The binder covered a patch of methylated-DNA--protein-cysteine methyltransferase, a DNA repair protein, made up of a hairpin turn near the N-terminus, the end of one helix and the side of another near the C-terminus. No binding was measured; all structures and outcomes here came from computational prediction.

Target sequence: MVLYKQIYHSPLGDLSLVANNQGLIGVWFLNQKYFEQGLEGETVIEQANTILDQAKQWLDTYFAGENPNMVKFPLNPRGTAFQKRVWQALSEIPWGQTRAYGDIAQKINCPSARAIGGSVSRNPLSIIIPCHRVLGAAGQMTGYAAGIDKKMWLLEHEGFKVDK

Starting binder, 85 residues: SERKALKAMYGLFRLYEGLPFEEAEAGVKRAAYWYRRVFGKNPKTRKLFRRLRRDLRRHGKRLARKHGKKVDEAENDEVFSEDDQ

Here is the predicted structure of the unmutated complex.
């Protein structure tokens, strides 16, 4: 199977965008934790396709300060069934809002908020699946695979008031 | 919209104030490149990004004095040149 990859030059840093013909597989900040995880041994070529072009347009809208709203191209993140349930729940958090890990756990009927954290940190679709919108129970930033400074900027960009 | 995008780029200044100078300057260059690609060239925004680079240089010199670090000053400040990616 062939994967298509391109770099998107964002104001926050370069993003590796990866797709096949079935959907967007990845959006990773260079140097983030879990960068391109799961692509070992895959044939990857530097070439655009329709899905990568649509992802780039979505990101242009996002960074311009507009809510891109619904993703209008297929997403194909790779992961376990549990991870995909977590990521689906993250996808439902609206622009400018946040949820606690416990809210996500409750939504997917997981008894432990702690069990959610590993899946959130391994989100392969930065920004598009909005793991930056998840906070600790008392509003703590807790962490972000690309760094807390990027998480804070993304939240403030979306109109959420971040206190430090 | 272009107005919201400019506001977002101004917001990056606060992010960059807490970073080492080289990192902050690279960030302003990335923002300028992205903005030019999405909205095109514009004398106002070019001047804006040049001013942001200058302000970061002054801020970096202040941080270096506060922490007792030696500040290297180039006779020509090419870090603040009008670069163009």
């Amino acid at each position: 199977m062939v994967l298509y990859k391109q770099i998107y030059h964002s104001p926050l840093g370069d993003l590796s965008l990866v797709a096949n013909n079935q959907g967007l597989i990845g959006v990773w900040f260079l140097n983030q934790k879990y960068f391109e995880q799961g692509l070992e041994g895959e044939t990857v070529i530097e070439q655009a396709n329709t899905i990568l072009d649509q992802a780039k347009q979505w990101l242009d809208t996002y960074f311009a300060g507009e809510n891109p709203n619904m993703v209008k191209f297929p997403l194909n993140p790779r992961g376990t069934a549990f991870q995909k349930r977590v990521w689906q729940a993250l996808s439902e958090i609206p622009w400018g809002q946040t949820r606690a890990y416990g809210d996500i756990a409750q939504k997917i009927n997981c008894p432990s908020a702690r069990a959610i954290g590993g899946s959130v940190s391994r989100n392969p679709l930065s920004i598009i699946i909005p793991c930056h919108r998840v906070l600790g129970a008392a509003g703590q930033m807790t962490g972000y695979a690309a760094g807390i400074d990027k998480k804070m900027w993304l939240l403030e960009h979306e109109g959420f008031k971040v206190d430090k | 919209s272009e107005r919201k995008a400019l506001k977002a780029m101004y917001g990056l200044f606060r992010l960059y104030e807490g970073l080492p100078f080289e990192e902050a300057e690279a960030g302003v260059k990335r923002a300028a490149y992205w903005y030019r690609r999405v909205f095109g060239k514009n004398p106002k925004t070019r001047k804006l990004f040049r001013r942001l680079r200058r302000d970061l240089r002054r801020h970096g010199k202040r941080l270096a004095r506060k922490h007792g670090k030696k500040v290297d000053e180039a006779e020509n400040d090419e870090v603040f040149s009008e670069d163009d990616q």

The binder's first helix ran from the target's Ala64, Gly65 and Glu66 past its Pro11 to its Trp153 and Asp149. The second helix lay against the target's hairpin and Asp60. Each candidate was built from the best design so far and compared with it. Below, residues are the binder's unless assigned to the target.

Engineered into the starting design, Lys4Gly and Ala8Arg were predicted to loosen binding. In the first helix, glycine gave up the lysine's salt bridge to target Glu66, while arginine traded the alanine's contact with target Trp153 for a hydrogen bond to the backbone of target His157. Ala5 also lost its backbone hydrogen bond to target Ala64, suggesting that this end of the helix had shifted.

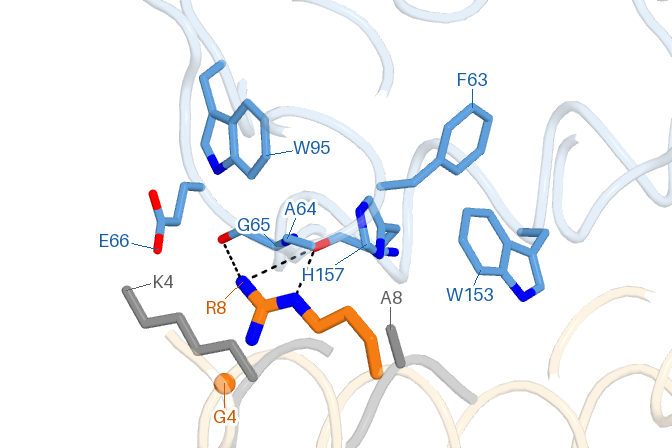
Lys4Gly and Ala8Arg near target Glu66, Trp153 and His157, with old side chains gray, new ones orange and target residues blue. These views use one predicted model apiece and draw its polar contacts as dashes; the description keeps to bonds found in a majority of the models.

Ala5Asp with Gly11Tyr likely made a far looser binder. Ala5 had nestled against target Ala64, and Gly11 had grazed target Trp153. The candidate could not be placed with confidence, so a charge at the first spot and a bulky ring at the second were only suspected causes.

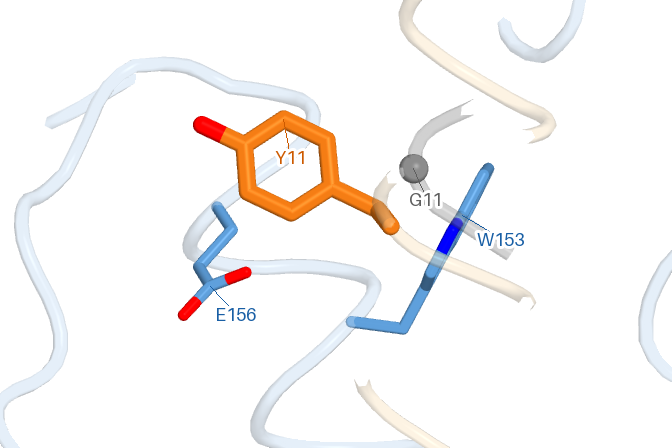
Gly11Tyr by target Trp153 and Glu156, with the variant laid onto the earlier design's pose.

Logged Arg14Tyr and Leu19Phe. Predicted affinity: worsened. Position 14, in the first helix, made no lasting target contact with either side chain, and position 19, in the following loop, only brushed target Asp149 before and after. The contacts did not explain the drop.

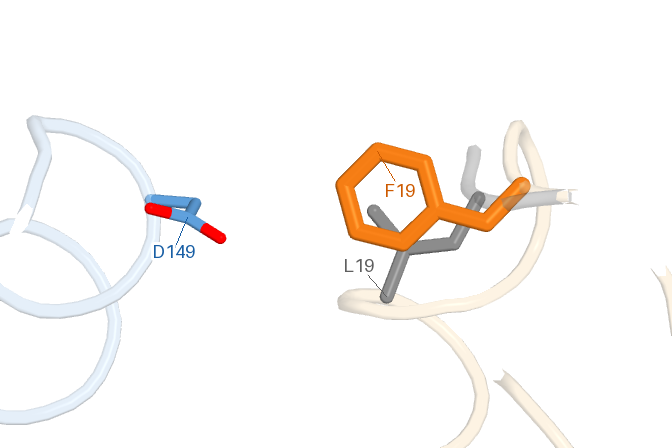
Leu19Phe beside target Asp149.

The Arg30Lys, Arg37Ala candidate was modelled as a worse binder. Both mutations sat in the second helix. Lysine only skimmed target Gly13, where arginine had rested, and alanine removed the salt bridge to target Asp60. Either loss could have mattered.

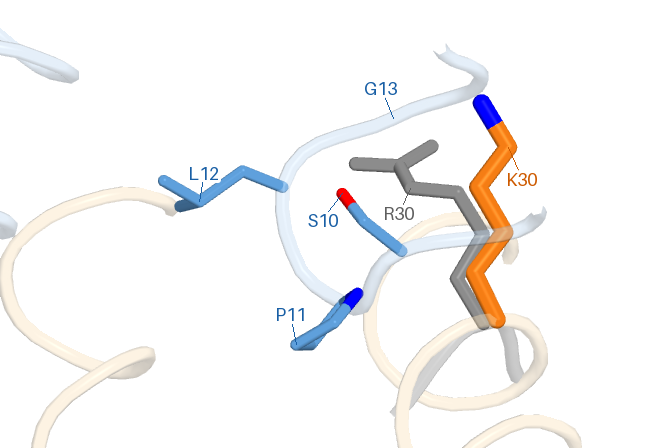
Arg30Lys near target Ser10, Pro11, Leu12 and Gly13.

Under Ala8Met and Leu12Pro, computed affinity went down sharply. Methionine left target Trp153 for target Glu156 and His157, and proline lost the leucine's contact with target Pro11. The Lys4 salt bridge and Ala5 backbone bond also disappeared. Proline lacks the amide hydrogen a helix needs and may have distorted this one.

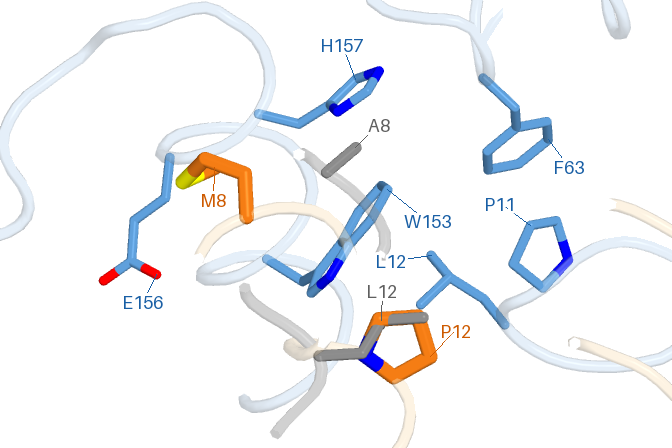
Ala8Met and Leu12Pro among target Pro11, Trp153, Glu156 and His157.

Introduced together, Ala8Tyr and Leu15Asn were predicted to loosen binding greatly. Tyrosine reached target Pro11, Trp153 and His157, but the Ala5 backbone bond broke again, as though the ring had pushed the helix aside. Farther along, polar asparagine gave up the leucine's packing against target Asp149 and Trp153.

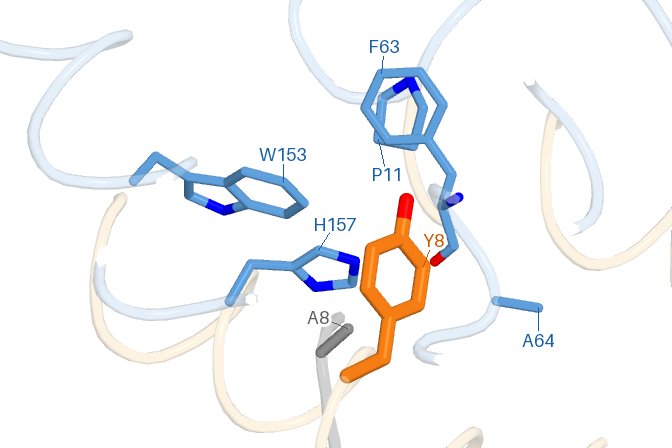
Ala8Tyr among target Pro11, Phe63, Trp153 and His157.

Arg30Phe with Ala31Gly likely made the binder much looser. The original residues had lain by target Gly13 and Pro11, respectively, and no reliable pose emerged for the candidate. The ring may have fitted the turn poorly, or glycine may have destabilized the second helix.

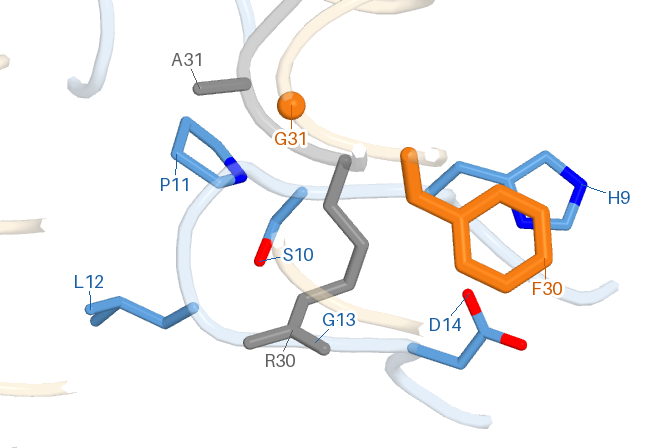
Arg30Phe and Ala31Gly by the target stretch from His9 to Asp14.

Logged Gly11Ser and Asp55Lys. Predicted affinity: improved. Where glycine had only grazed target Trp153, serine formed a hydrogen bond with it, a role suited to a small hydroxyl beside an indole. Position 55, in the third helix, stayed clear of the target. The new bond was the likelier explanation, though neither mutation was tried alone. Both were carried forward.

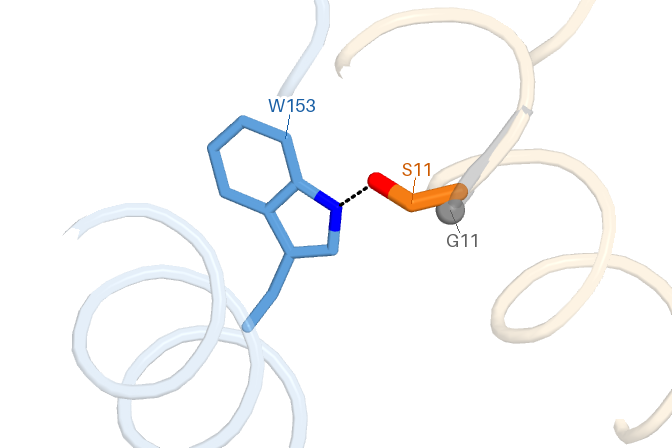
Gly11Ser beside target Trp153.

Against this new best design so far, the Lys4Asn, Arg30Lys candidate was computed to bind less well. Asparagine replaced the salt bridge to target Glu66 with hydrogen bonds to that residue and the backbone of target Gly65. Lys30 swapped packing on target Gly13 for a salt bridge to target Asp14. The new polar contacts apparently did not repay the old ones.

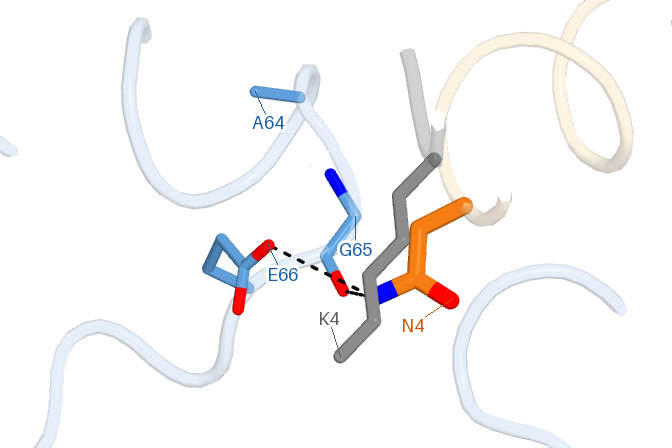
Lys4Asn near target Ala64, Gly65 and Glu66.

Under Leu12Met and Trp34Ile, modelled affinity fell steeply. In the second helix, Trp34 had hydrogen-bonded to target Tyr8 and spread across target Pro11, Asp60, Phe63 and Ala64. Isoleucine, smaller and without a side-chain donor, lost target Tyr8 and Ala64. Methionine lost touch with target Leu12, and Ala5 came away from target Ala64.

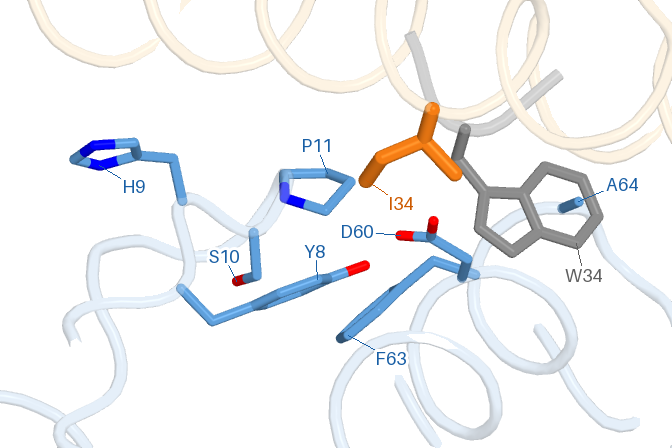
Trp34Ile among target Tyr8, Pro11, Asp60, Phe63 and Ala64, with the old binder laid onto the new pose.

Engineered into the best design so far, Ala5Ile and Arg30Pro were predicted to weaken binding severely. Isoleucine kept neither the alanine's packing nor its backbone bond with target Ala64, perhaps because a branched side chain could not approach as closely. Proline still met target Gly13 but may have strained the second helix.

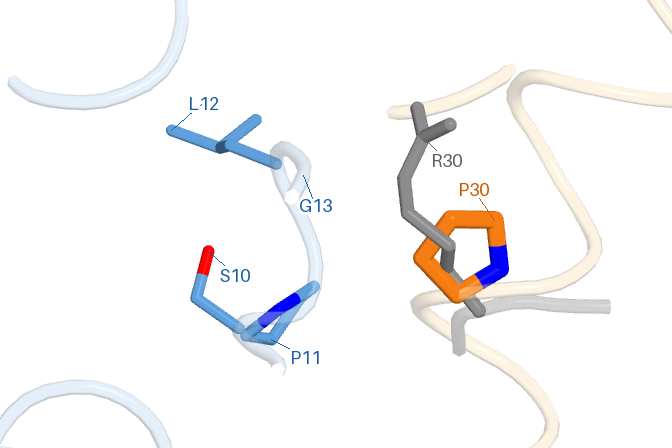
Arg30Pro near target Ser10, Pro11, Leu12 and Gly13.

Ser1His with Arg30Trp likely made a far looser binder. At the N-terminus, histidine still hydrogen-bonded to target Glu66, as the serine's backbone had. Tryptophan rested on target His9 instead of Gly13 and removed a positive charge near target Asp14. These modest changes did not clearly account for so large a drop.

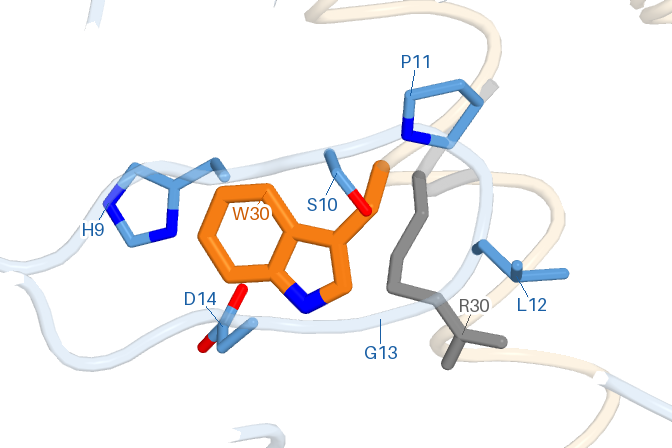
Arg30Trp by target His9, Gly13 and Asp14.

Logged Ser11Val and Val38Asn. Predicted affinity: much worsened. Valine packed against target Trp153 and Glu156 but had no hydroxyl to keep the serine's hydrogen bond. In the second helix, asparagine lost the valine's contact with target Asp60, and the neighboring Arg37 salt bridge went too, so both helices gave something up.

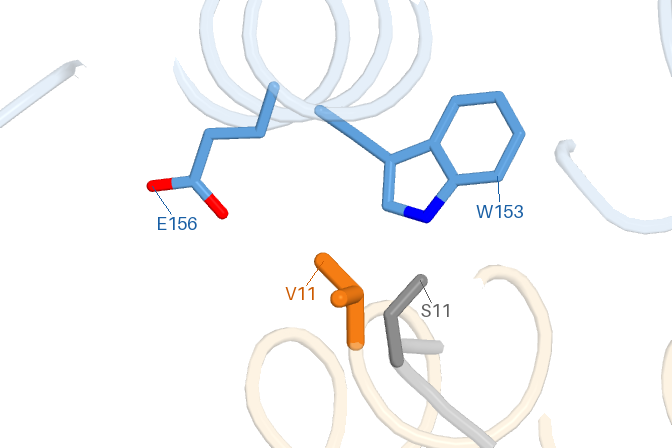
Ser11Val beside target Trp153 and Glu156.

The Ala5Ile, Arg30Ile candidate was modelled as a far worse binder. Branched, nonpolar side chains replaced the residues that had met target Ala64 and Gly13. Its placement was too uncertain to read contacts from, but the result echoed the earlier candidate containing Ala5Ile.

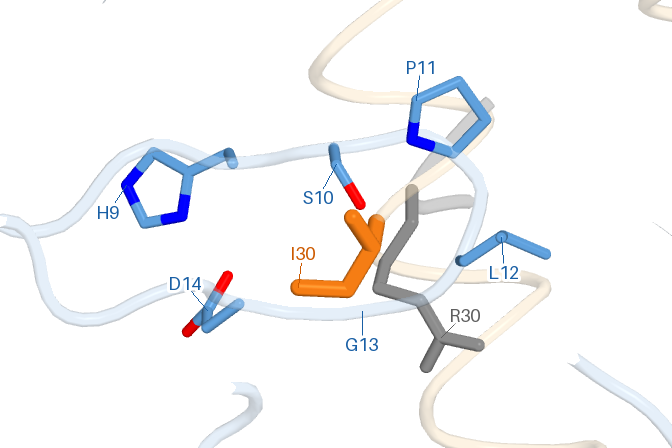
Arg30Ile by the target stretch from His9 to Asp14.

Under Leu12Tyr and Leu19Pro, expected affinity dropped sharply. Tyrosine kept target Leu12 and Trp153 but lost target Pro11, while position 19 stayed off the target. The Lys4 salt bridge and Ser11 hydrogen bond both vanished, suggesting that the larger ring or the stiffer loop had displaced the first helix.

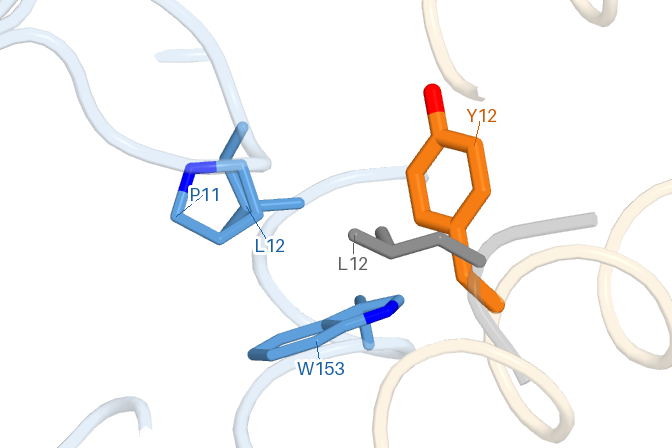
Leu12Tyr among target Pro11, Leu12 and Trp153.

Added together, Ser1Lys and Leu12Met were predicted to loosen binding. Methionine this time kept the leucine's contacts with target Pro11, Leu12 and Trp153. Lys1 lost the serine's backbone hydrogen bond to target Glu66, and Lys4 lost its salt bridge there, so the contacts pointed toward the N-terminus as the cause.

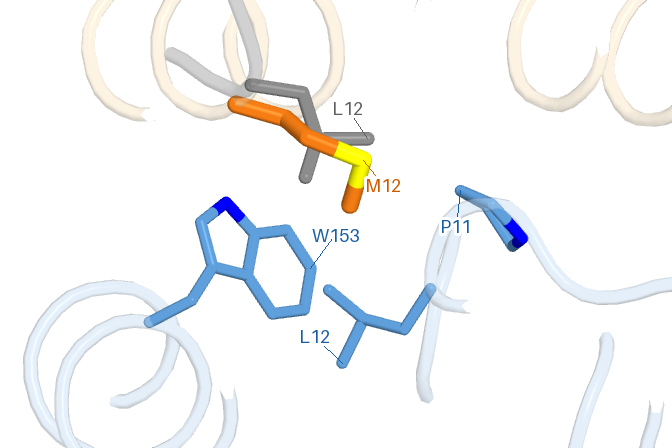
Leu12Met among target Pro11, Leu12 and Trp153.

Leu15Tyr with Leu19Phe likely made a tighter binder. Leu15 had been packing only on target Asp149, whereas the broad tyrosine ring also reached target Leu12, Lys150 and Trp153. Arg30 and Ala31 settled onto target Pro11 as well. Phe19 merely brushed target Asp149 and had appeared in a weaker candidate earlier, making tyrosine the more plausible, though unproven, source of the gain. Both were carried forward.

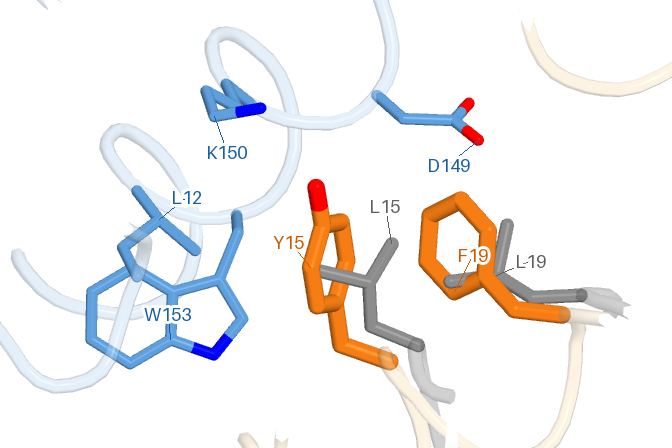
Leu15Tyr and Leu19Phe near target Leu12, Asp149, Lys150 and Trp153.

Logged Ala8Arg and Phe39Leu. Predicted affinity: much worsened. Where alanine had made only glancing contacts, arginine hydrogen-bonded to target His157, but the backbone bonds of Ser1 and Ala5 were lost. In the second helix, leucine no longer reached target Ala64 as phenylalanine had. Once more, a larger residue at position 8 seemed to unseat the first helix.

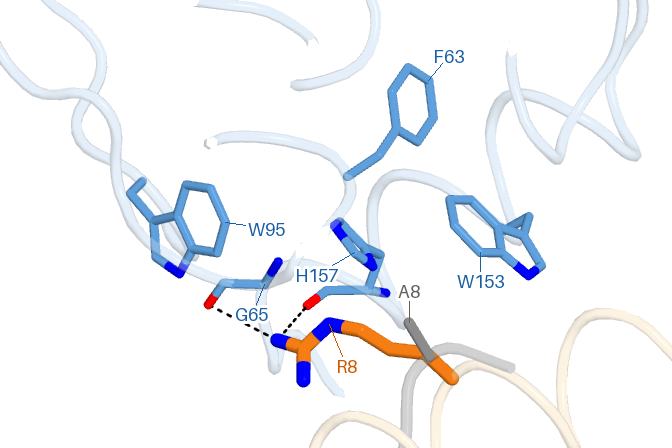
Ala8Arg near target Gly65, Trp153 and His157.

The best design overall carried Gly11Ser, Leu15Tyr, Leu19Phe and Asp55Lys. It was predicted to bind far better than the starting design, with a confidently modelled interface.

Final binder: SERKALKAMYSLFRYYEGFPFEEAEAGVKRAAYWYRRVFGKNPKTRKLFRRLRRKLRRHGKRLARKHGKKVDEAENDEVFSEDDQ

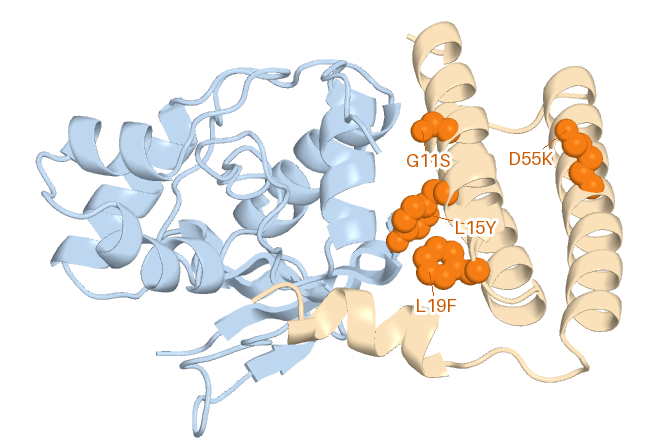
The final complex, with the target pale blue, the binder pale orange and side chains that differ from the start as orange spheres.

Because mutations came in pairs, preferences at single positions remained inferences. Along the first helix, the predictions favored Ser1 and positively charged Lys4 at target Glu66, small alanines at positions 5 and 8, and a small hydroxyl at position 11 for target Trp153. They also favored leucine at position 12, against target Pro11, Leu12 and Trp153, and a broad tyrosine ring at position 15. In the final model, Tyr16 added a hydrogen bond to the backbone of target Pro11.

Along the second helix, they favored Arg30 and Ala31 on the target's turn, Trp34 spanning from target Tyr8 to Ala64, Arg37 and Val38 at target Asp60, and Phe39 on target Ala64. They argued against bulk at positions 5 and 8, prolines in the interface helices, replacing Arg30 or shrinking Trp34, and against any new contact gained at the expense of the hold on target Ala64 and Glu66.